Recognition of a cupin domain by an antibody Fv

An arginine on a β-strand, with a lysine beside it and a second arginine two residues along, marked the site on this cupin domain-containing protein from Gimesia. All structures and changes in binding described here were predicted by computer, and none was measured.

Target sequence: MDHITRPQEQDEYYFEEGCYILEMSSPDVDPEVSLARARVEPGKRTRFHRLKGTFERYIMLSGTGLVEVGDYEPTEVYPGDVVRIPPDTDQRITNIGEDDLVFLVVCNPHFLRSCYTDSEDLRTSGS

Starting Fv: VH: EVTLKESGPALVKPTQTLTLTCTFSGFKNKKNIRGIGWIRQPPGKALEWLANIYSKDINLYNPSLKNRLTISKDTSKNQVVLTMTNMDPVDTATYYCAREESGELEVWGQGTMVTVSS VL: DIQMTQSPSSLSASVGDRVTITCLASEDIHSWLAWYQQKPGKAPKLLIYAATKLQSGVPSRFSGSGSGTDYTLTISSLQPEDFATYYCQQEFVIFLTFGGGTKVEIK

Here is the predicted structure of the unmutated complex.
């Protein structure tokens, strides 16, 4: 059923960024938008990274996060909050709570691993 | 270039409160000065992380020392301040401020020696 | 809390020797591991990040390897300026912890 995706919990995997990902779309079917569930364990965080040419949104579902986007002041985020991240912008989210931090990740176009860059590999922080 | 400098050497008596100041420069005068923290090293011993500050209201502390530590920043003075209460001779160490970007401590101050003795 | 155990605590080696230093984490840290060099009287200097990636400006004789709980720093041909203490540091959990250090002495 191409119009219905039914993610299975056993398909969740650890992504090198530092979170568990459950994919909810595929580039073959959804080339213009991707959707995934991200889960960050207490006291863990994602690596500082950026996505080439890709807009990204975090839709917070549960837990308490500390989000860092570009040069903005680091900010706590709570369930219901939406974080918008422009293309090619450094980003990191940290689970500062005691429960899993769970959020949806929406990218346009669809997330491709080839667009992911660990910011430490670039040694760039606004220059 | 970002540079960091700790306040000068300190002598502290047991039970007193230590206050250390890290003065930073080389930031593009932006409000987003984050990831500055404190690490200590007792003479001849390993490094121990103490605290990081990310914003006025968002700080991380070493859980074993959380009750004794307060970290704050004053961007108008280009300073990060560490306060540690109830000092004891075992707290004698070189104290460094350092800037963390992605978990790594890339920029370090020269360190300041703090001695706790009667 | 994640404990980091380094071995050996010290070693002596000659210029030109291959040196290896081991760091064990108390749980899987998924290659979230850094190595630092500290010379006497100086602040530590970052050498390796993400277990295997060389920091800019660090000589290529330094390399990192390992995964899971077991990590290694290697100096392929020891130089006189490599006399120092080396520390591993996990960054998998935001409460950072360091290994006990390995002092490298030149014979």
């Amino acid at each position: 059923m191409d119009h219905i995706t039914r993610p299975q919990e056993q398909d969740e995997y650890y992504f090198e960024e530092g979170c568990y990902i459950l994919e909810m779309s595929s580039p073959d079917v959804d080339p213009e938008v991707s959707l995934a569930r991200a889960r960050v364990e207490p006291g863990k965080r994602t690596r500082f990274h950026r996505l080439k040419g890709t807009f990204e949104r975090y839709i917070m579902l549960s837990g308490t996060g500390l989000v860092e986007v570009g040069d903005y002041e680091p900010t706590e985020v709570y369930p219901g909050d939406v974080v918008r991240i422009p293309p090619d912008t450094d980003q990191r989210i940290t689970n500062i709570g005691e429960d899993d931090l769970v959020f949806l990740v929406v990218c346009n176009p669809h997330f491709l691993r080839s667009c992911y860059t660990d910011s430490e590999d670039l040694r760039t922080s606004g220059s | 270039e970002v540079t960091l400098k700790e306040s000068g050497p300190a002598l502290v008596k047991p039970t007193q409160t230590l206050t250390l100041t890290c003065t930073f420069s080389g930031f593009k005068n932006k409000k987003n000065i984050r990831g500055i923290g404190w690490i200590r090293q007792p003479p001849g011993k390993a490094l121990e992380w103490l605290a990081n500050i990310y914003s006025k209201d968002i700080n991380l502390y070493n859980p074993s020392l959380k009750n004794r530590l307060t970290i704050s920043k004053d961007t108008s003075k280009n300073q990060v301040v560490l306060t540690m209460t109830n000092m004891d001779p075992v707290d004698t160490a070189t104290y460094y401020c350092a800037r963390e970007e992605s978990g790594e401590l890339e920029v370090w101050g020269q360190g300041t020696m703090v001695t706790v003795s009667s | 809390d994640i404990q980091m155990t380094q071995s050996p605590s010290s070693l002596s080696a000659s210029v030109g020797d291959r040196v290896t230093i081991t760091c064990l984490a108390s749980e899987d840290i998924h290659s979230w591991l850094a190595w630092y060099q500290q010379k006497p009287g100086k602040a530590p200097k970052l050498l390796i990040y993400a277990a295997t990636k060389l920091q800019s400006g660090v000589p290529s004789r330094f390399s990192g390897s390992g995964s899971g709980t077991d990590y290694t720093l290697t100096i392929s041909s020891l130089q006189p300026e490599d006399f120092a203490t080396y520390y591993c540091q996990q960054e998998f959990v935001i409460f950072l912890t360091f290994g006990g250090g390995t002092k490298v002495e030149i014979k």

The prefixes H: and L: mark the binder's heavy and light chains, and unprefixed residues belong to the target. Numbering is sequential along each chain. Each mutant was built on the current lead, initially the starting Fv.

1. Replacements H:N32D, L:Y49F and L:I94V were predicted to fall far short of the current lead. No reliable pose emerged. H:Asn32 had rested against Asp71, which might repel an aspartate. Phenylalanine lacked the hydroxyl of L:Tyr49, hydrogen-bond partner to Glu120, Asp121 and Arg123, while valine shortened a side chain lying against Gly43, Arg45 and Thr94.

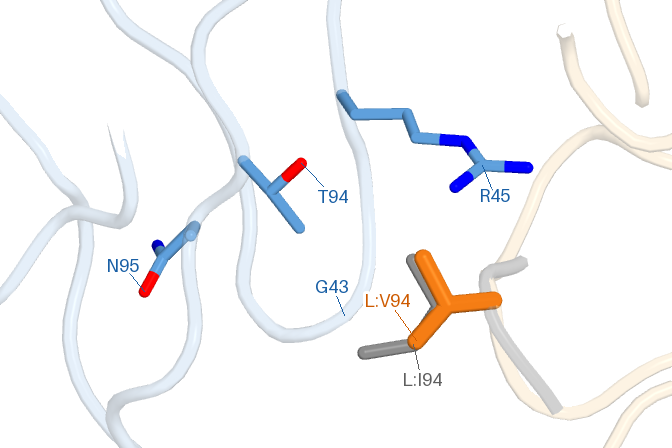
L:I94V near Gly43, Arg45 and Thr94, with the old side chain gray, the new one orange and target residues blue. The close-ups each come from a single predicted structure, whose polar contacts are dashed; the text goes by what most predictions agree on, which may be fewer bonds.

2. In the H:I58Y, H:S102D, L:F92S mutant, modelled binding was about as strong as in the current lead, which was retained. H:Tyr58 still touched Leu66, and L:Ser92 hydrogen-bonded to Lys44. Where serine had only grazed the target, H:Asp102 formed a salt bridge with Arg92, but H:Glu100 lost its own, suggesting an even exchange.

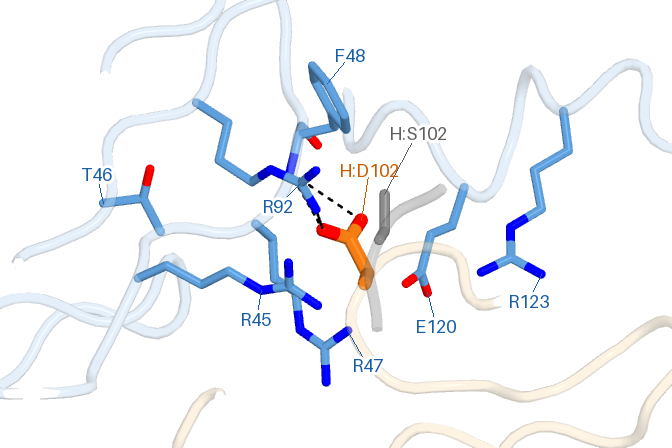
H:S102D among Arg47, Phe48, Arg92 and Glu120.

3. With H:R34I, H:E101L and L:F92E, much predicted affinity was lost. H:Ile34 kept the arginine's contact with Pro74 but neither its packing against Phe48 nor its salt bridge to Glu68. H:Leu101 met Arg123, and the bridges from H:Glu100 to Arg92 and H:Glu106 to Arg123 disappeared. A new bridge between L:Glu92 and Lys44 apparently could not compensate.

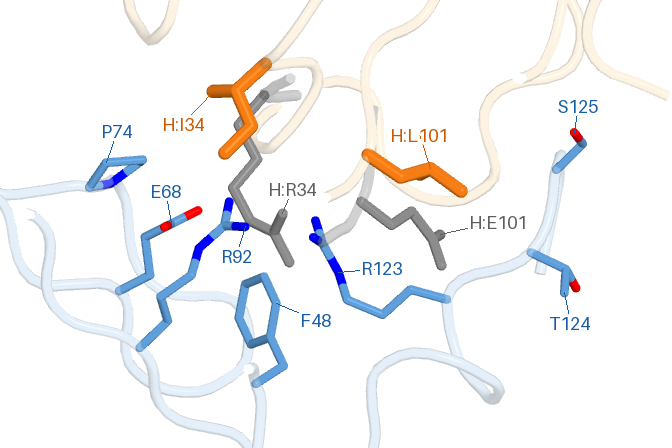
H:R34I and H:E101L with Phe48, Glu68, Pro74 and Arg123.

4. H:R34L and L:A50S were expected to make the binder far less potent, and the complex could not be modelled reliably. L:Ala50 had only brushed Arg47, so the likelier cause was the loss of H:Arg34, whose charge pairing with Glu68 leucine could not reproduce.

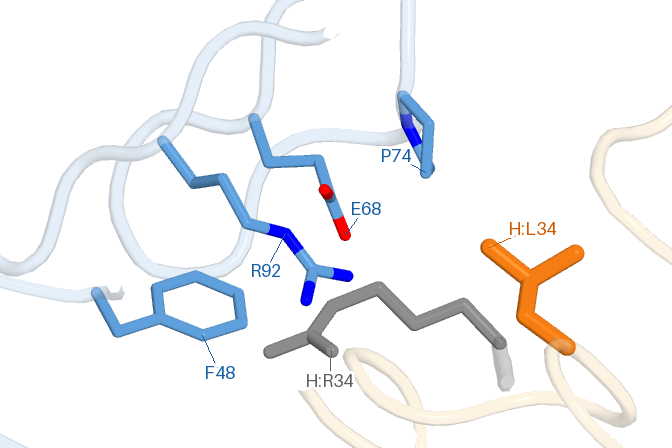
H:R34L beside Phe48, Glu68 and Pro74.

5. The pair H:S102V and L:Y49A greatly underperformed the current lead in the prediction, leaving the pose uncertain. H:Ser102 had made only marginal contacts, whereas the framework residue L:Tyr49 had lain against Glu120 and Arg123. Removing its ring and hydroxyl plausibly loosened the hold on that helix.

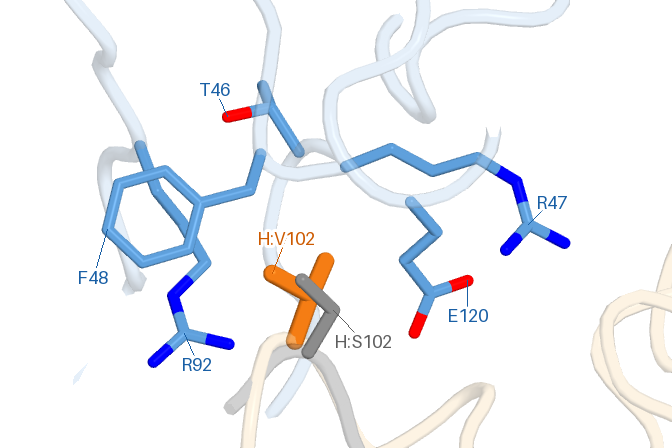
H:S102V overlaid on the earlier pose, near Phe48, Arg92 and Glu120.

6. In the H:E100L, L:F92D mutant, computed binding was far weaker, with no dependable pose. H:Glu100 had bridged both Arg45 and Arg92, and leucine offered these arginines no countercharge. Removing the L:Phe92 ring from beside Lys44 may also have contributed.

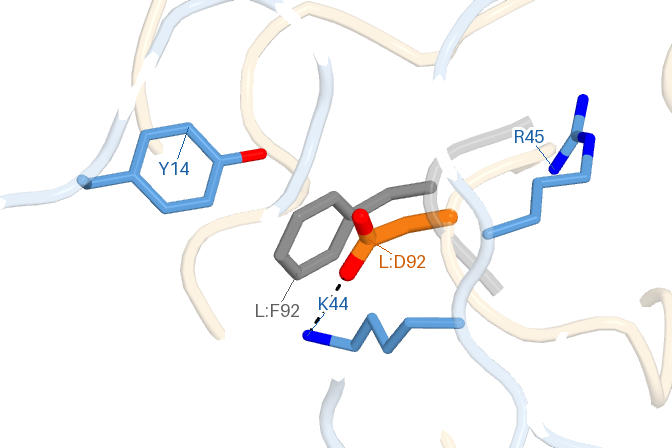
L:F92D with Tyr14, Lys44 and Arg45.

7. As a result of L:Q55E, L:F92D and L:I94Q, predicted affinity fell sharply. Acids looked complementary, since L:Gln55 had hydrogen-bonded to Arg123 and L:Phe92 had touched Lys44, but no trustworthy pose showed such pairing. Polar glutamine may have poorly replaced the packing of L:Ile94 against Gly43 and Arg45.

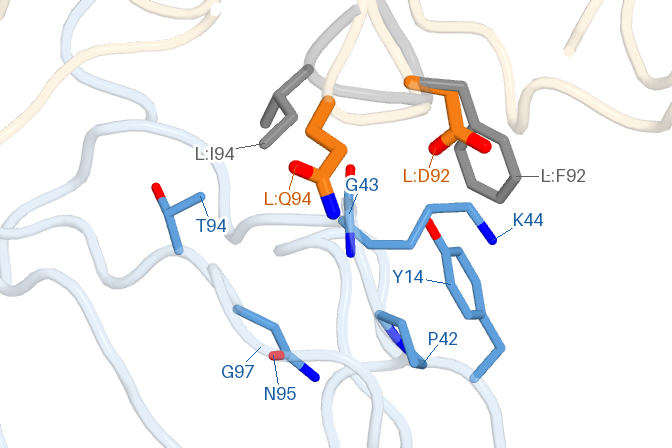
L:I94Q and L:F92D overlaid on the earlier pose, near Gly43, Lys44 and Thr94.

8. H:K28S, H:N32S and H:R34I left a binder predicted to be far less potent, with its placement unresolved. H:Lys28 had scarcely reached the target, and H:Asn32 had hydrogen-bonded to the Tyr72 backbone. The loss of H:Arg34, shared with mutants 3 and 4, was the main suspect.

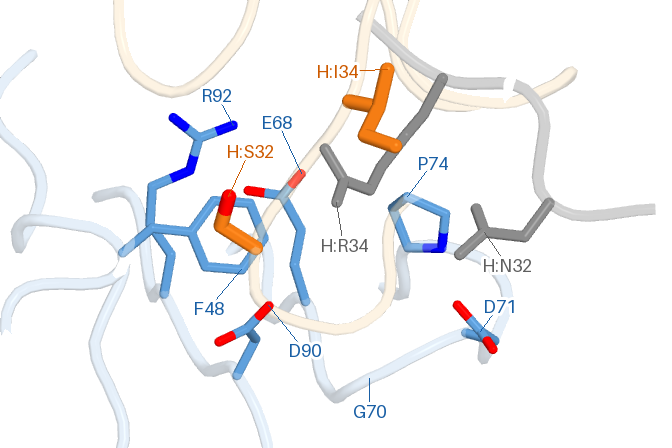
H:N32S and H:R34I overlaid on the earlier pose, near Phe48, Glu68 and Asp71.

9. The set H:N32P, H:Y54S and L:V93L ranked far below the current lead in predicted binding and gave no credible pose. H:Tyr54 had hydrogen-bonded to Arg45 while covering Leu66 and Pro74, a span probably beyond serine. Proline may also have distorted the first heavy-chain loop, and the effect of leucine beside Lys44 could not be separated.

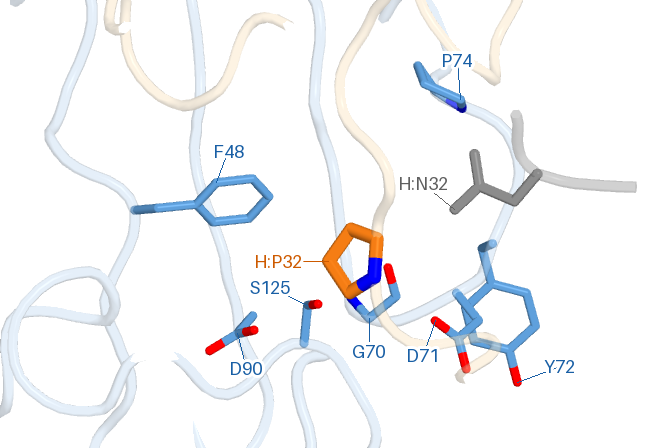
H:N32P overlaid on the earlier pose, near Asp71, Tyr72 and Pro74.

10. In the H:K30N, L:W32F, L:V93S mutant, predicted binding was stronger, and all three replacements passed into the current lead. L:Phe32 kept the tryptophan's packing against Gly18 and Arg47 without its hydrogen bond to Tyr14. L:Ser93 only skimmed Lys44, and H:Asn30 made no lasting contact. Elsewhere, L:Lys53 gained a salt bridge to Asp118 and H:Ser102 settled against Arg123, so the benefit may have been indirect.

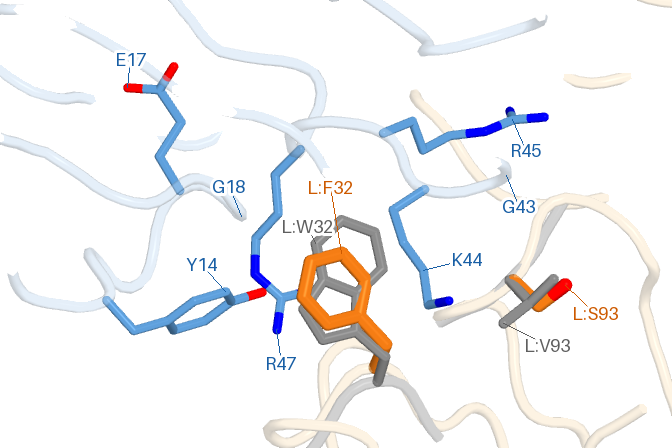
L:W32F and L:V93S with Tyr14, Gly18, Lys44 and Arg47.

11. With H:G103E and L:F92M, computed affinity was essentially unchanged, and neither replacement was kept. Methionine preserved the contact with Lys44. Where glycine had hardly touched, H:Glu103 bridged Arg47 and Arg92, but it lay near Asp118, and H:Glu100 lost Arg92. As in mutant 2, one acid seemed to take over from another.

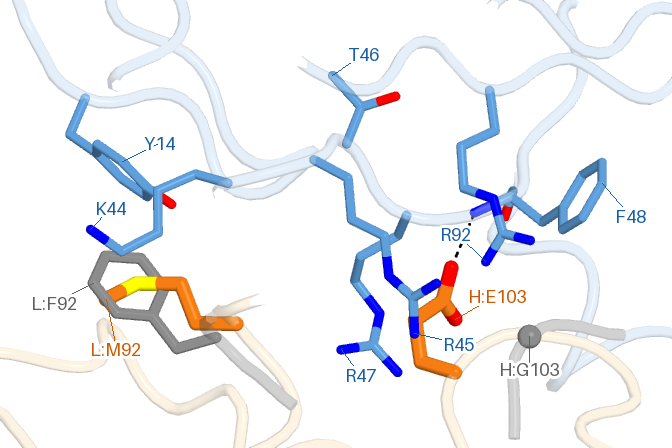
H:G103E and L:F92M with Lys44, Arg47, Phe48 and Arg92.

12. H:R34F, H:I58H and H:E104R rendered the modelled binder far less potent. In the current lead, H:Arg34 lay against Phe48 and now paired with Asp90, whereas phenylalanine found no stable partner. H:His58 kept Leu66 but lost Thr75 and Glu76. Although H:Arg104 turned a like-charge approach to Glu120 into a salt bridge, the pose shifted and H:Glu100 parted from Arg92.

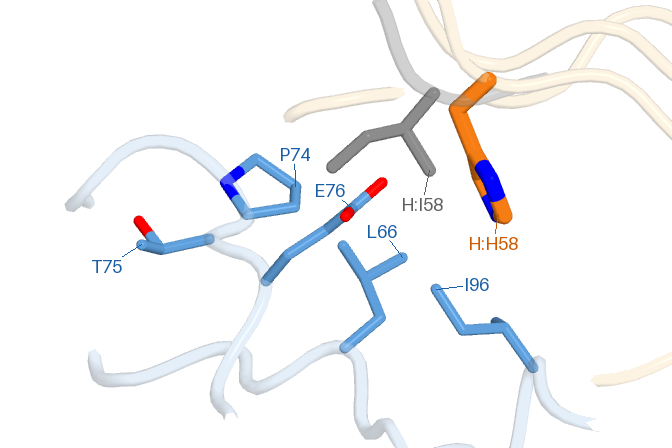
H:I58H beside Leu66, Thr75 and Glu76.

13. Replacements H:N32S and H:S55G outperformed the current lead in predicted binding, and both were carried forward. Neither residue at H:32 held a steady contact by this stage, and glycine gave up most of the serine's packing against Glu73. Its flexibility may have let nearby residues settle: H:Ile33 reached Pro74, H:Tyr54 reached Glu68, and the H:Lys56 backbone hydrogen-bonded to Glu73.

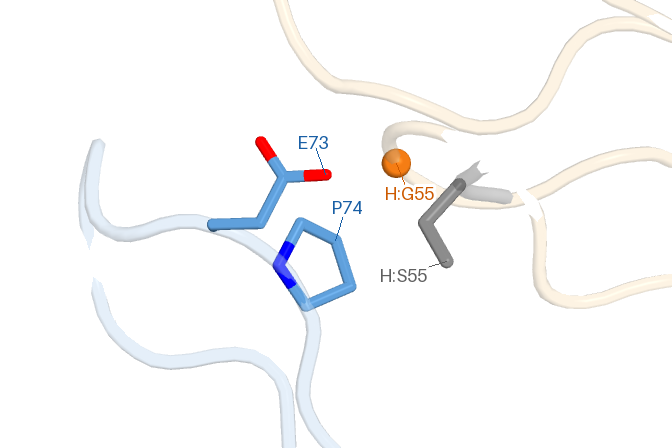
H:S55G beside Glu73 and Pro74.

14. In the H:E101Y, H:S102R, L:S31G mutant, modelled binding was weaker than in the current lead. H:Tyr101 merely grazed Arg123. H:Arg102 exchanged the serine's packing against Glu120 and Arg123 for contact with Phe48 and a backbone hydrogen bond to Arg123. The backbone bond from L:31 to Arg47 vanished, as did the H:Ile33 contacts with Asp71 and Pro74, perhaps outweighing a new bridge from H:Lys31 to Asp71.

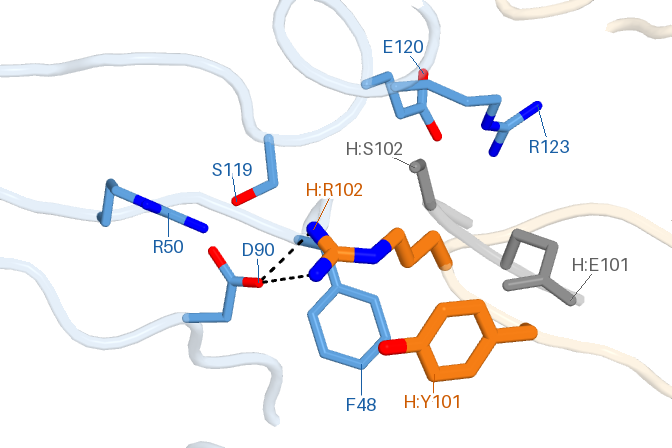
H:S102R and H:E101Y with Phe48, Glu120 and Arg123.

15. As a result of H:G55N, H:E100D and L:F92Y, predicted affinity dropped steeply. H:Asn55 and L:Tyr92 reproduced their predecessors' contacts, but H:Asp100 held only Arg45, probably being too short to reach Arg92 as well. Some packing by H:Ile33 and H:Tyr54 also disappeared, so losing the glycine may have mattered too.

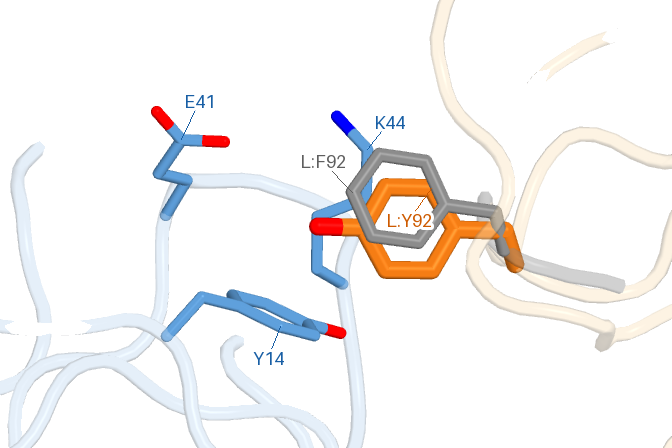
L:F92Y with Tyr14, Glu41 and Lys44.

16. H:N29L and H:R34I were predicted to make the binder far less potent, and no convincing pose was found. H:Asn29 had had no regular partner. That again implicated H:Arg34, which had engaged Phe48, Asp90 and the Gly70 backbone.

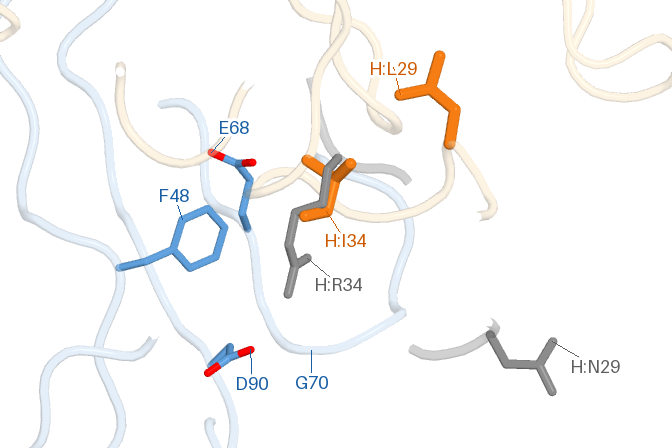
H:R34I and H:N29L overlaid on the earlier pose, with Phe48, Gly70 and Asp90.

17. The pair H:G103S and L:S31G underperformed the current lead in computed binding. H:Ser103 gained a hydrogen bond to Arg92 and L:Gly31 kept the backbone bond to Arg47, while H:Tyr54 lost touch with Glu68. These contacts did not clearly explain the decline.

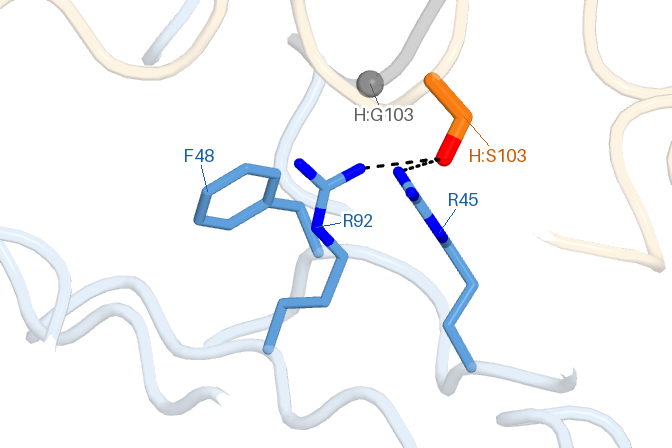
H:G103S near Arg45, Phe48 and Arg92.

The best design overall was mutant 13, which carried H:K30N, H:N32S, H:S55G, L:W32F and L:V93S. It ranked far above the starting Fv in predicted binding, and its interface was modelled with confidence.

Final Fv: VH: EVTLKESGPALVKPTQTLTLTCTFSGFKNNKSIRGIGWIRQPPGKALEWLANIYGKDINLYNPSLKNRLTISKDTSKNQVVLTMTNMDPVDTATYYCAREESGELEVWGQGTMVTVSS VL: DIQMTQSPSSLSASVGDRVTITCLASEDIHSFLAWYQQKPGKAPKLLIYAATKLQSGVPSRFSGSGSGTDYTLTISSLQPEDFATYYCQQEFSIFLTFGGGTKVEIK

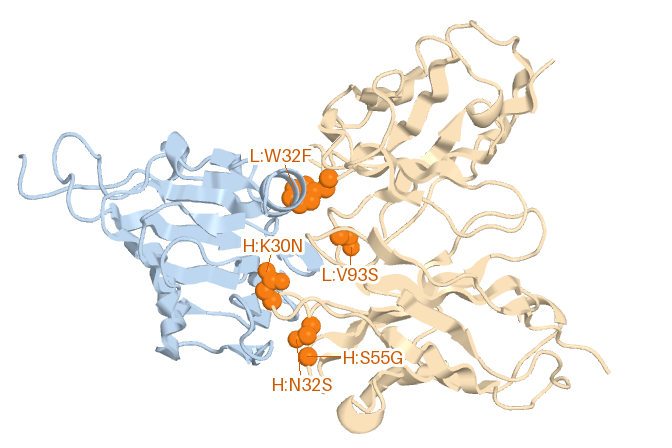
The whole final complex, with the target pale blue, the binder pale orange and the side chains that differ from the start as orange spheres.

The predictions favored a binder with two long, charged side chains: glutamate at H:100 to span Arg45 and Arg92, and arginine at H:34 to lie against Phe48 and reach a nearby carboxylate. Every mutant altering either fared far worse, although none altered it alone. Around them, the preferred designs kept H:Tyr54 and H:Ile58 against Leu66, L:Tyr49 against Glu120, and L:Ile94 against Gly43 and Arg45.

Predicted gains came with sets of smaller residues, including phenylalanine at L:32, serine at L:93 and glycine at H:55, while L:92 appeared to tolerate serine or methionine. Extra acids at H:102 or H:103 brought no net gain, apparently competing for Arg92. The changes to avoid, on this evidence, were hydrophobic residues at H:34, shortening or neutralizing H:Glu100, removing the two interface tyrosines, and possibly glycine at L:31.